The target is a phenylacetic acid degradation PaaB family protein from Halobacteria: MKYEVFARINAGDELINVGNVDAENDRLAKVYAYRTFDEEDWDRLVVVRREHMVEATNVGNMPDTPGDAA

The starting binder is an antibody Fv, with its heavy chain (HC) and light chain (LC) each numbered sequentially: VH: QVQLPESGPRLVKPSETLSLTCSVSGESISNSNAEWTWIRQHPGKGLEWIGNISGIGHAHYSPSLKTRLTISIDTSKNQFYLRLNSATAADTAVYYCARLGFLSEGDEYVGLSMDVWGQGTTVTVSS VL: DIVMTQSPLSLPVTPGEPASISCRSSQSLVDDDGFNQLDWYLQKPGQSPQLLIYLASFRFSGVPDRFSGSGSGTYFTLKISRVEAEDVGVYYCMQVLGHVFTFGQGTKVEIK

Here is the predicted structure of the unmutated complex.
């Protein structure tokens, strides 16, 4: 199962993507992320399952919407 | 079964580099559910953690040793290594390698534990 | 560094009697999921250390059920319900919460 890893250095900073991990479950994914992405003292370090991410790259390219011209 | 024999010189002169090898058999050193650990024990003293390395080469070091310490891995040889520069008599110890296993039951919990140990090798730092 | 302090440092025991060893940490060992990242190890005379307990209370495979671990946060206990002659050696607690791990000083258990 693939996970994206997001982190920030200080409260108020944007969460940025720092990498990814492959794990059987969320709990192992947290362990792998914590132990791999240790270059900073993160204020926040989170993992997100890729299967929960929704693609939006081409939403504005919908050819059949009348009046919108795609 | 997993085995972790340590090897290297038993006598090291002061100021030289202490170098040890741990040879892993019975599983791949690339196992994502484990890291590989060095521990030492000074004569008549307790255990001291030195550091870990993951199968992809990411290491963590004891702060007291960090400036002199390198832990490395060679997946093609299924070995990991300890290098401790500028050795002194204070580095005389029994050195162990161990597997840091990621112990879990399903997705309920994960423990990190040294579940397999080498038999240890004595290194003396002396003139 | 998280400092681990064991008590007692020496524990003479009579076979068949219970024994108890405590371990205190300078900060909480509870992880984000509510688990205590604390191990117990035994080093028998002339042997390498062996894992007994992980996550403060889970017995490792093959460890007799006379060994039990308990505690939470900063205070932990290893108990042996009935000490046997083979239980002599030095017992260590170890925290594995952070990137840097630390052992306690050890508790030497010996037959009186």
């Amino acid at each position: 199962m693939k996970y994206e890893v997001f982190a920030r250095i200080n409260a108020g900073d944007e969460l940025i993507n720092v990498g990814n991990v492959d794990a059987e479950n969320d709990r192992l994914a947290k362990v792998y992320a914590y132990r791999t992405f240790d270059e900073e003292d993160w204020d926040r370090l989170v993992v997100v399952r890729r299967e929960h991410m929704v693609e939006a790259t081409n939403v504005g390219n919908m050819p059949d919407t009348p009046g919108d011209a795609a | 079964q997993v085995q972790l024999p340590e090897s290297g010189p038993r006598l090291v002169k002061p100021s030289e580099t202490l170098s040890l090898t741990c040879s892993v058999s019975g599983e791949s050193i690339s196992n994502s559910n484990a890291e590989w650990t060095w521990i030492r024990q000074h004569p008549g003293k307790g255990l001291e953690w030195i550091g870990n390395i993951s199968g992809i080469g990411h290491a963590h070091y004891s702060p007291s040793l960090k400036t002199r310490l390198t832990i490395s891995i060679d997946t093609s040889k299924n070995q990991f290594y300890l290098r401790l520069n500028s050795a002194t008599a204070a580095d005389t110890a029994v050195y162990y390698c161990a597997r840091l296993g990621f112990l879990s039951e399903g997705d309920e919990y994960v423990g990190l534990s040294m579940d397999v140990w080498g038999q240890g090798t004595t290194v003396t730092v002396s003139s | 560094d998280i400092v681990m302090t064991q008590s007692p440092l020496s524990l003479p025991v009579t076979p068949g009697e219970p024994a108890s060893i405590s371990c205190r940490s300078s900060q909480s060992l509870v992880d984000d999921d509510g688990f205590n990242q604390l191990d117990w190890y035994l080093q028998k005379p002339g042997q390498s250390p062996q894992l007994l307990i992980y996550l403060a209370s889970f017995r490792f495979s093959g460890v007799p059920d006379r060994f039990s671990g308990s505690g939470s946060g900063t205070y932990f206990t290893l108990k042996i319900s009935r000490v046997e002659a083979e239980d002599v050696g030095v017992y260590y607690c170890m925290q594995v919460l952070g990137h840097v791990f630390t052992f306690g000083q050890g508790t030497k258990v010996e037959i009186k």

All structures and outcomes here are computed predictions, not laboratory measurements.

Is the LC G98M+F101D candidate expected to keep, gain or lose binding?

Result: It is expected to lose binding, so the starting design remains the reference, the best design so far. In the reference, LC G98 lightly touches target Y34 and R35, and LC F101 grazes that same arginine. The candidate has no reliable pose, so crowding by methionine and loss of the aromatic ring are only possible causes.

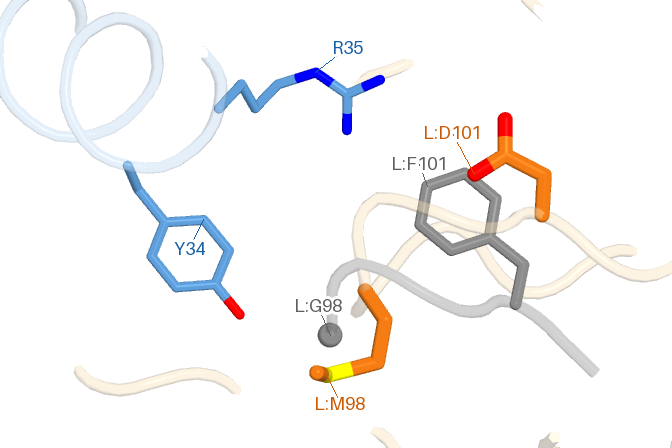
LC G98M+F101D is shown near target Y34 and R35, with old side chains in gray, new ones in orange and target residues in blue. Here and below, any dashes link polar atoms that lie close in one sampled model; the description keeps to bonds found in a majority of the models.

Does HC E108W + LC F101G match, exceed or fall short of the reference's binding?

Result: Its predicted binding falls short. HC W108 keeps the hydrogen bond to target R27, which uses the binder's backbone, while LC G101 gives up the light contact with target R35. Elsewhere, LC H99 loses its bond to the backbone of target Y34, and HC N33 switches its bond from target Y32 to E24. The LC F101 ring may help position its loop, though neither replacement is tested alone.

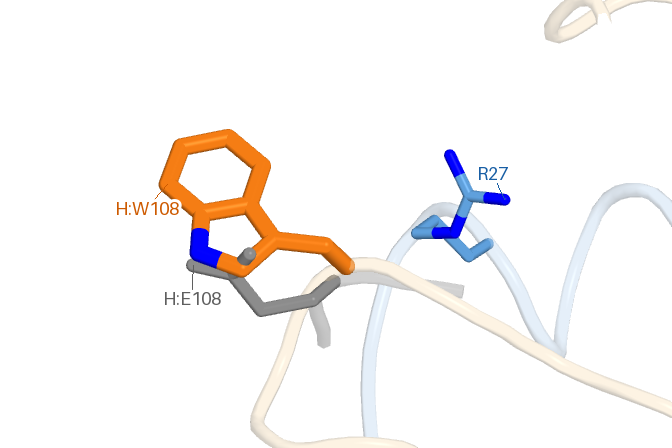
HC E108W is shown beside target R27.

Is HC Y109E + LC D33S likely to harm binding?

Result: Yes, it is predicted to be harmful. HC Y109 only brushes target R27, but LC D33 forms salt bridges with both target R27 and K30. The candidate cannot be placed with confidence, but removing a negative charge from this basic patch is a plausible cost.

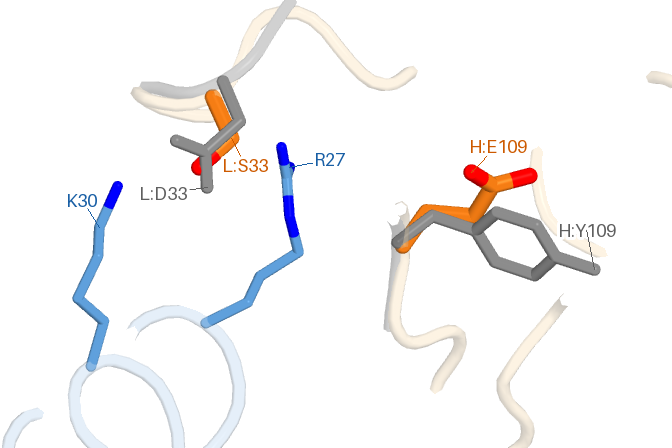
HC Y109E + LC D33S is overlaid on the reference pose beside target R27 and K30.

True or false: HC F102R + LC H99K makes a weaker binder?

Result: True, it is modelled as weaker. HC F102 rests against target V31 and Y32, whereas arginine lies against target L28 and pairs with E24. LC K99 gains a salt bridge to target D38 but lacks histidine's bond to the backbone of target Y34. Backbone bonds from HC S32 to target Y32 and from HC D107 to target R27 also go. The new charge pairs apparently do not repay these losses.

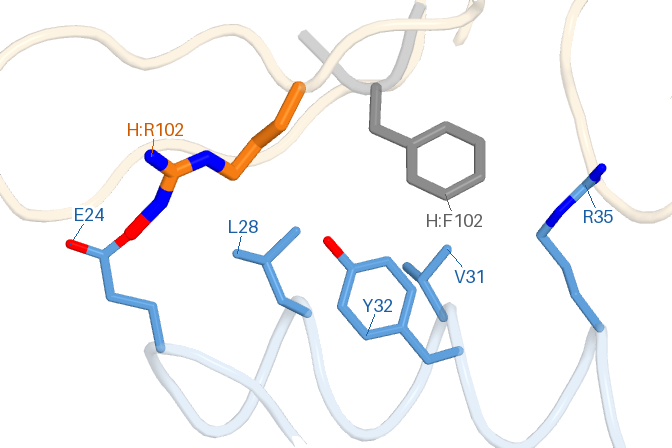
HC F102R is shown with target E24, L28, V31, Y32 and R35.

How does HC S32G + LC D32E alter the interaction with the target?

Result: The predicted interaction is diminished. HC G32 preserves the backbone hydrogen bond to target Y32, and LC E32 loses only a faint contact with target K30. These small differences do not explain the decline.

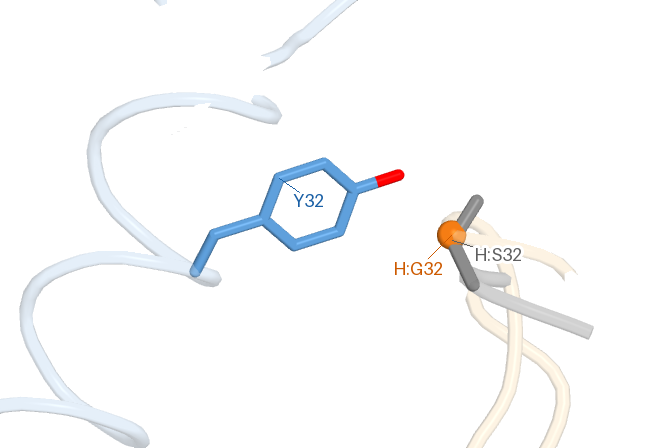
HC S32G is shown beside target Y32.

Should HC I56D+G106S+D107E keep, gain or lose binding?

Result: It is expected to keep about the same binding, and the reference stands. HC position 56 has no stable target contact with either side chain, and HC positions 106 and 107 lose their contacts with target N25. HC E107 still bonds to target R27 through its own backbone, which may be why a longer side chain is tolerated.

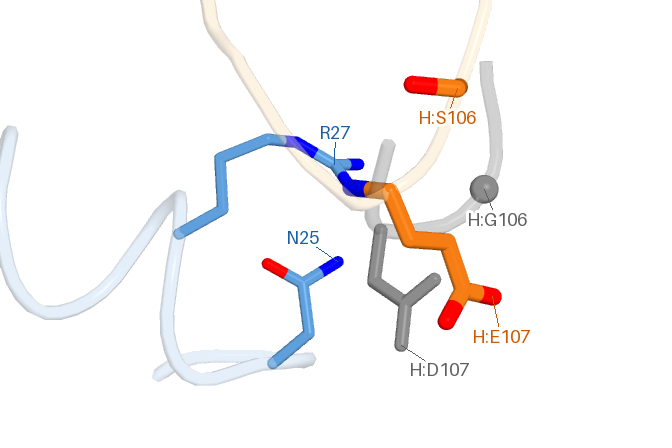
HC G106S+D107E is shown with target N25 and R27.

Does HC F102K+Y109G + LC F58Y retain, exceed or fall short of the reference's binding?

Result: It is predicted to fall short. Of the original residues, only HC F102 has substantial contacts, with target V31 and Y32. HC Y109 grazes target R27, and LC F58 has no lasting partner. No dependable pose emerges, but a charged lysine would seem a poor substitute for a ring on a hydrophobic helix face.

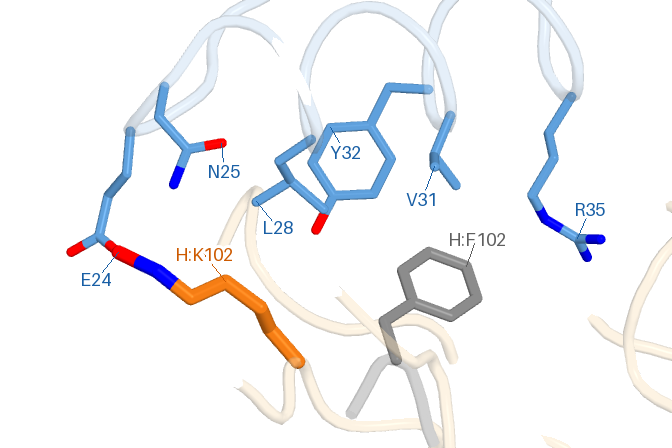
HC F102K is shown with target E24, N25, L28, V31, Y32 and R35.

Is HC F102Y+Y109S likely to be harmful to binding?

Result: No, it is predicted to be neutral, and the reference is unchanged. HC Y102 retains the packing against target V31 and Y32 and adds L28, suggesting that either aromatic ring suits this surface. HC S109 skims target R27 as tyrosine does. Target R35 gains packing from LC F101 but loses it from HC E35 and L112.

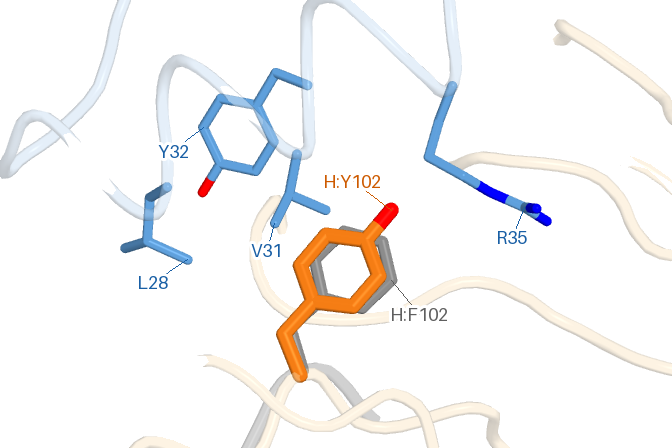
HC F102Y is shown with target L28, V31, Y32 and R35.

True or false: HC N33L + LC D32K weakens binding?

Result: True, computed binding is weaker. Leucine's side chain cannot reproduce the hydrogen bond from HC N33 to target Y32, and LC K32 would bring a positive charge near target K30. Either could matter, but the candidate's pose is too uncertain to tell.

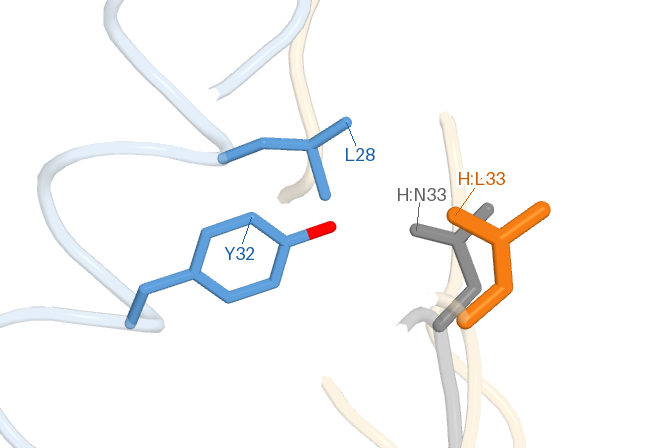
HC N33L is overlaid on the reference pose beside target L28 and Y32.

What does HC Y109S + LC D32S+L97F do to the interaction?

Result: The predicted interaction is enhanced, and this candidate becomes the reference. LC S32 hydrogen-bonds to target K30, which aspartate hardly reaches. LC F97 turns a glancing contact with target Y34 into a hydrogen bond through its own backbone, so any benefit of the ring may lie in shaping the loop. HC S109 remains marginal at target R27.

Target R35 also gains hydrogen bonds from HC H58 and H60 and packing from LC F101, while losing packing from HC L112. The added bonds plausibly explain the gain, but no single replacement can take the credit.

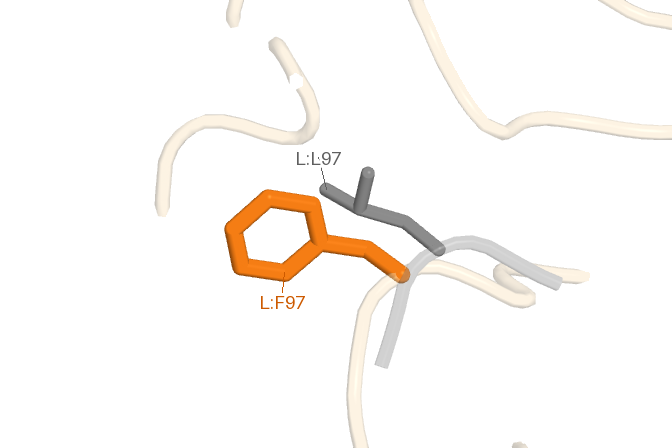
LC L97F is shown with no target residue close enough to be drawn.

Is HC N33H+V110I expected to keep, gain or lose binding?

Result: It is expected to gain binding, and both replacements join the reference. Beforehand, HC N33 only skirts target L28 and Y32, whereas histidine packs against L28 and hydrogen-bonds to target E24. HC I110 covers target R27, L28 and V31 as valine does, with one more carbon, and HC L112 regains its packing against target R35. Together the larger side chains may fit the helix more closely.

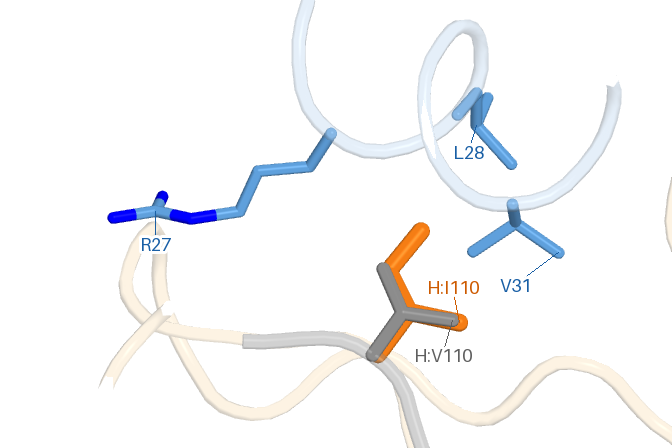
HC V110I is shown with target R27, L28 and V31.

Does HC H58I+F102L match, exceed or fall short of the reference's binding?

Result: Its predicted binding falls far short. HC H58 sits against target T36, while isoleucine only grazes target R35, T36 and D38. HC L102 contacts target L28 in place of V31 and Y32. HC H33 in turn leaves target E24 and L28 for Y32, and HC D107 loses its bond to target R27. Losing packing at two separate sites may explain the size of the drop.

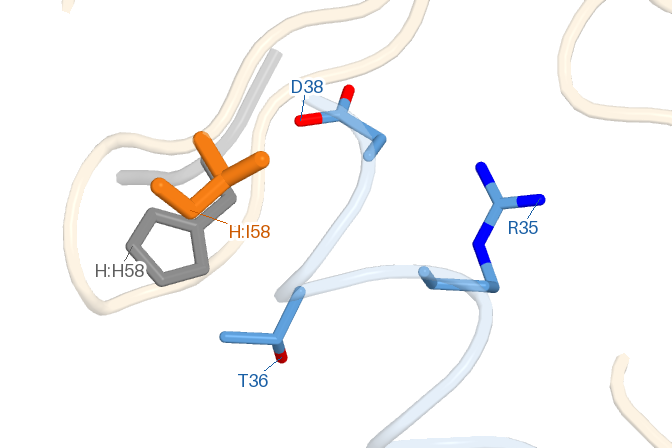
HC H58I is shown with target R35, T36 and D38.

Is LC S32N+D33H likely to harm binding?

Result: Yes, it is predicted to be very harmful. The reference holds target K30 with a hydrogen bond from LC S32 and a salt bridge from LC D33. Histidine removes the negative charge, and asparagine changes the reach of the neighbouring polar group. With no trustworthy pose, a broken grip on this lysine remains an inference.

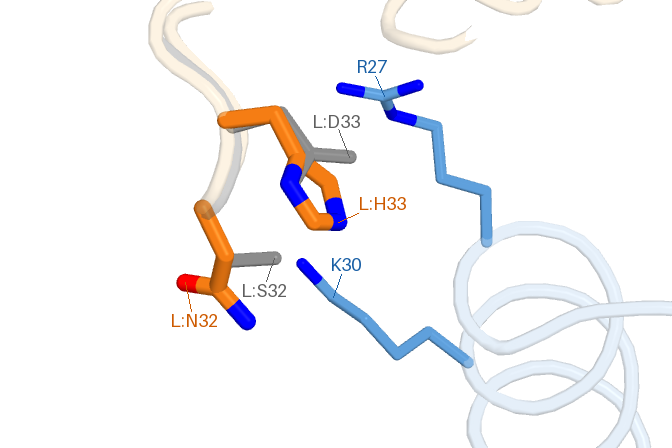
LC S32N+D33H is overlaid on the reference pose beside target R27 and K30.

True or false: HC F102L + LC G98S makes a weaker binder?

Result: True, it is modelled as weaker. LC S98 touches target Y34 and R35 as lightly as glycine does. HC L102 again leaves target V31 and Y32 for L28, and HC H33 again shifts from target E24 and L28 to Y32. HC S32 also loses its backbone bond to target Y32. The repeated rearrangement suggests that HC position 102 needs an aromatic ring's shape as well as hydrophobicity.

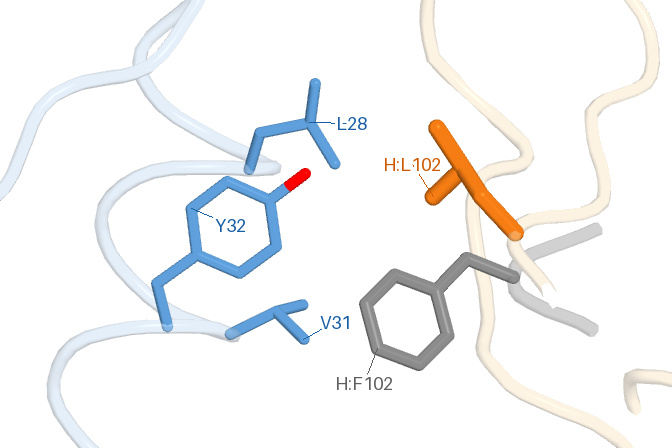
HC F102L is shown with target L28, V31 and Y32.

How does HC N52Q + LC S32E change the interaction?

Result: The computed interaction is diminished. LC E32 trades serine's hydrogen bond for packing and a salt bridge with target K30. HC Q52, like asparagine, scarcely meets target R35, and HC H60 loses a hydrogen bond to that arginine. The contacts give no clear explanation, though the salt bridge may not repay the cost of immobilising glutamate and stripping away its water.

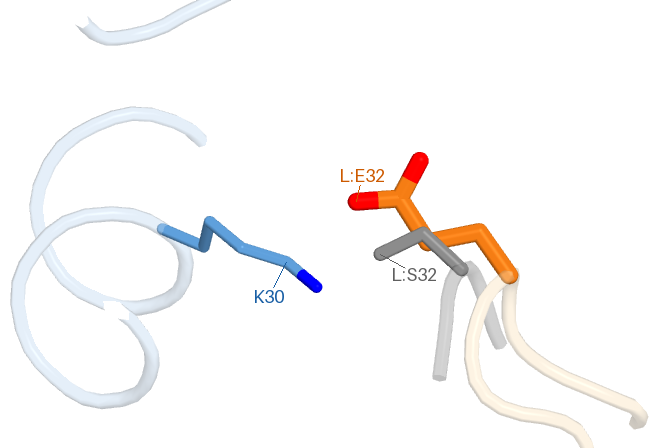
LC S32E is shown beside target K30.

Should HC S32R+N52D keep, gain or lose binding?

Result: It is expected to gain binding, and it becomes the reference. HC R32 keeps its backbone bond to target Y32, adds packing against that residue and reaches the backbone of target D22 with a hydrogen bond. HC D52 converts a faint contact with target R35 into a salt bridge, adding charge with almost no change in size. Both add contacts while preserving existing ones, so either or both may contribute.

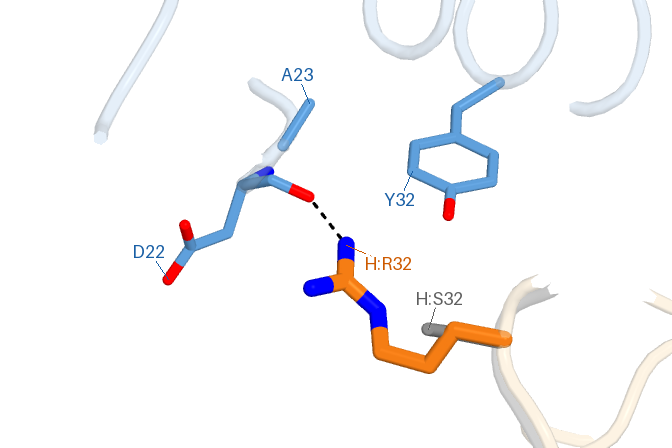
HC S32R is shown with target D22, A23 and Y32.

Which design is best overall?

The last reference, carrying HC S32R+N33H+N52D+Y109S+V110I and LC D32S+L97F, is predicted to bind far better than the start, with moderate confidence in its modelled interface.

Its sequence is: VH: QVQLPESGPRLVKPSETLSLTCSVSGESISNRHAEWTWIRQHPGKGLEWIGDISGIGHAHYSPSLKTRLTISIDTSKNQFYLRLNSATAADTAVYYCARLGFLSEGDESIGLSMDVWGQGTTVTVSS VL: DIVMTQSPLSLPVTPGEPASISCRSSQSLVDSDGFNQLDWYLQKPGQSPQLLIYLASFRFSGVPDRFSGSGSGTYFTLKISRVEAEDVGVYYCMQVFGHVFTFGQGTKVEIK

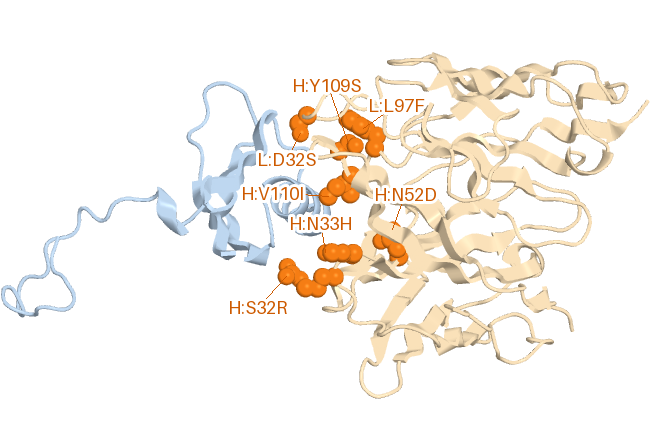
The whole final complex is shown with the target in pale blue, the binder in pale orange and the side chains that differ from the start as orange spheres.

What does this target want from a binder?

The predictions favor hydrophobic cover for the helix face formed by target L28, V31 and Y32, with an aromatic ring at HC 102 and a branched aliphatic side chain such as HC I110. At the edge of that patch, HC H33 and R32 combine packing with hydrogen bonds to target E24 and the backbone of D22, respectively.

They also favor well-placed partners for the target's basic residues. The acids HC E35 and D52 pair with target R35, while HC L112 and LC F101 pack against it. Target K30 is suited by an acid at LC 33 beside a small hydroxyl at LC 32. Histidines at HC 58, HC 60 and LC 99 supply packing and hydrogen bonds along target Y34 to D38, and the backbones of HC D107 and LC F97 bond to target R27 and Y34, respectively.

The predictions disfavor basic residues or leucine at HC 102, isoleucine at HC 58, longer side chains at LC 32, and loss of the LC D33 charge or the LC F101 ring. A new salt bridge does not ensure a predicted gain, especially when existing contacts are lost. Because every candidate combines replacements, these preferences for individual positions remain inferences.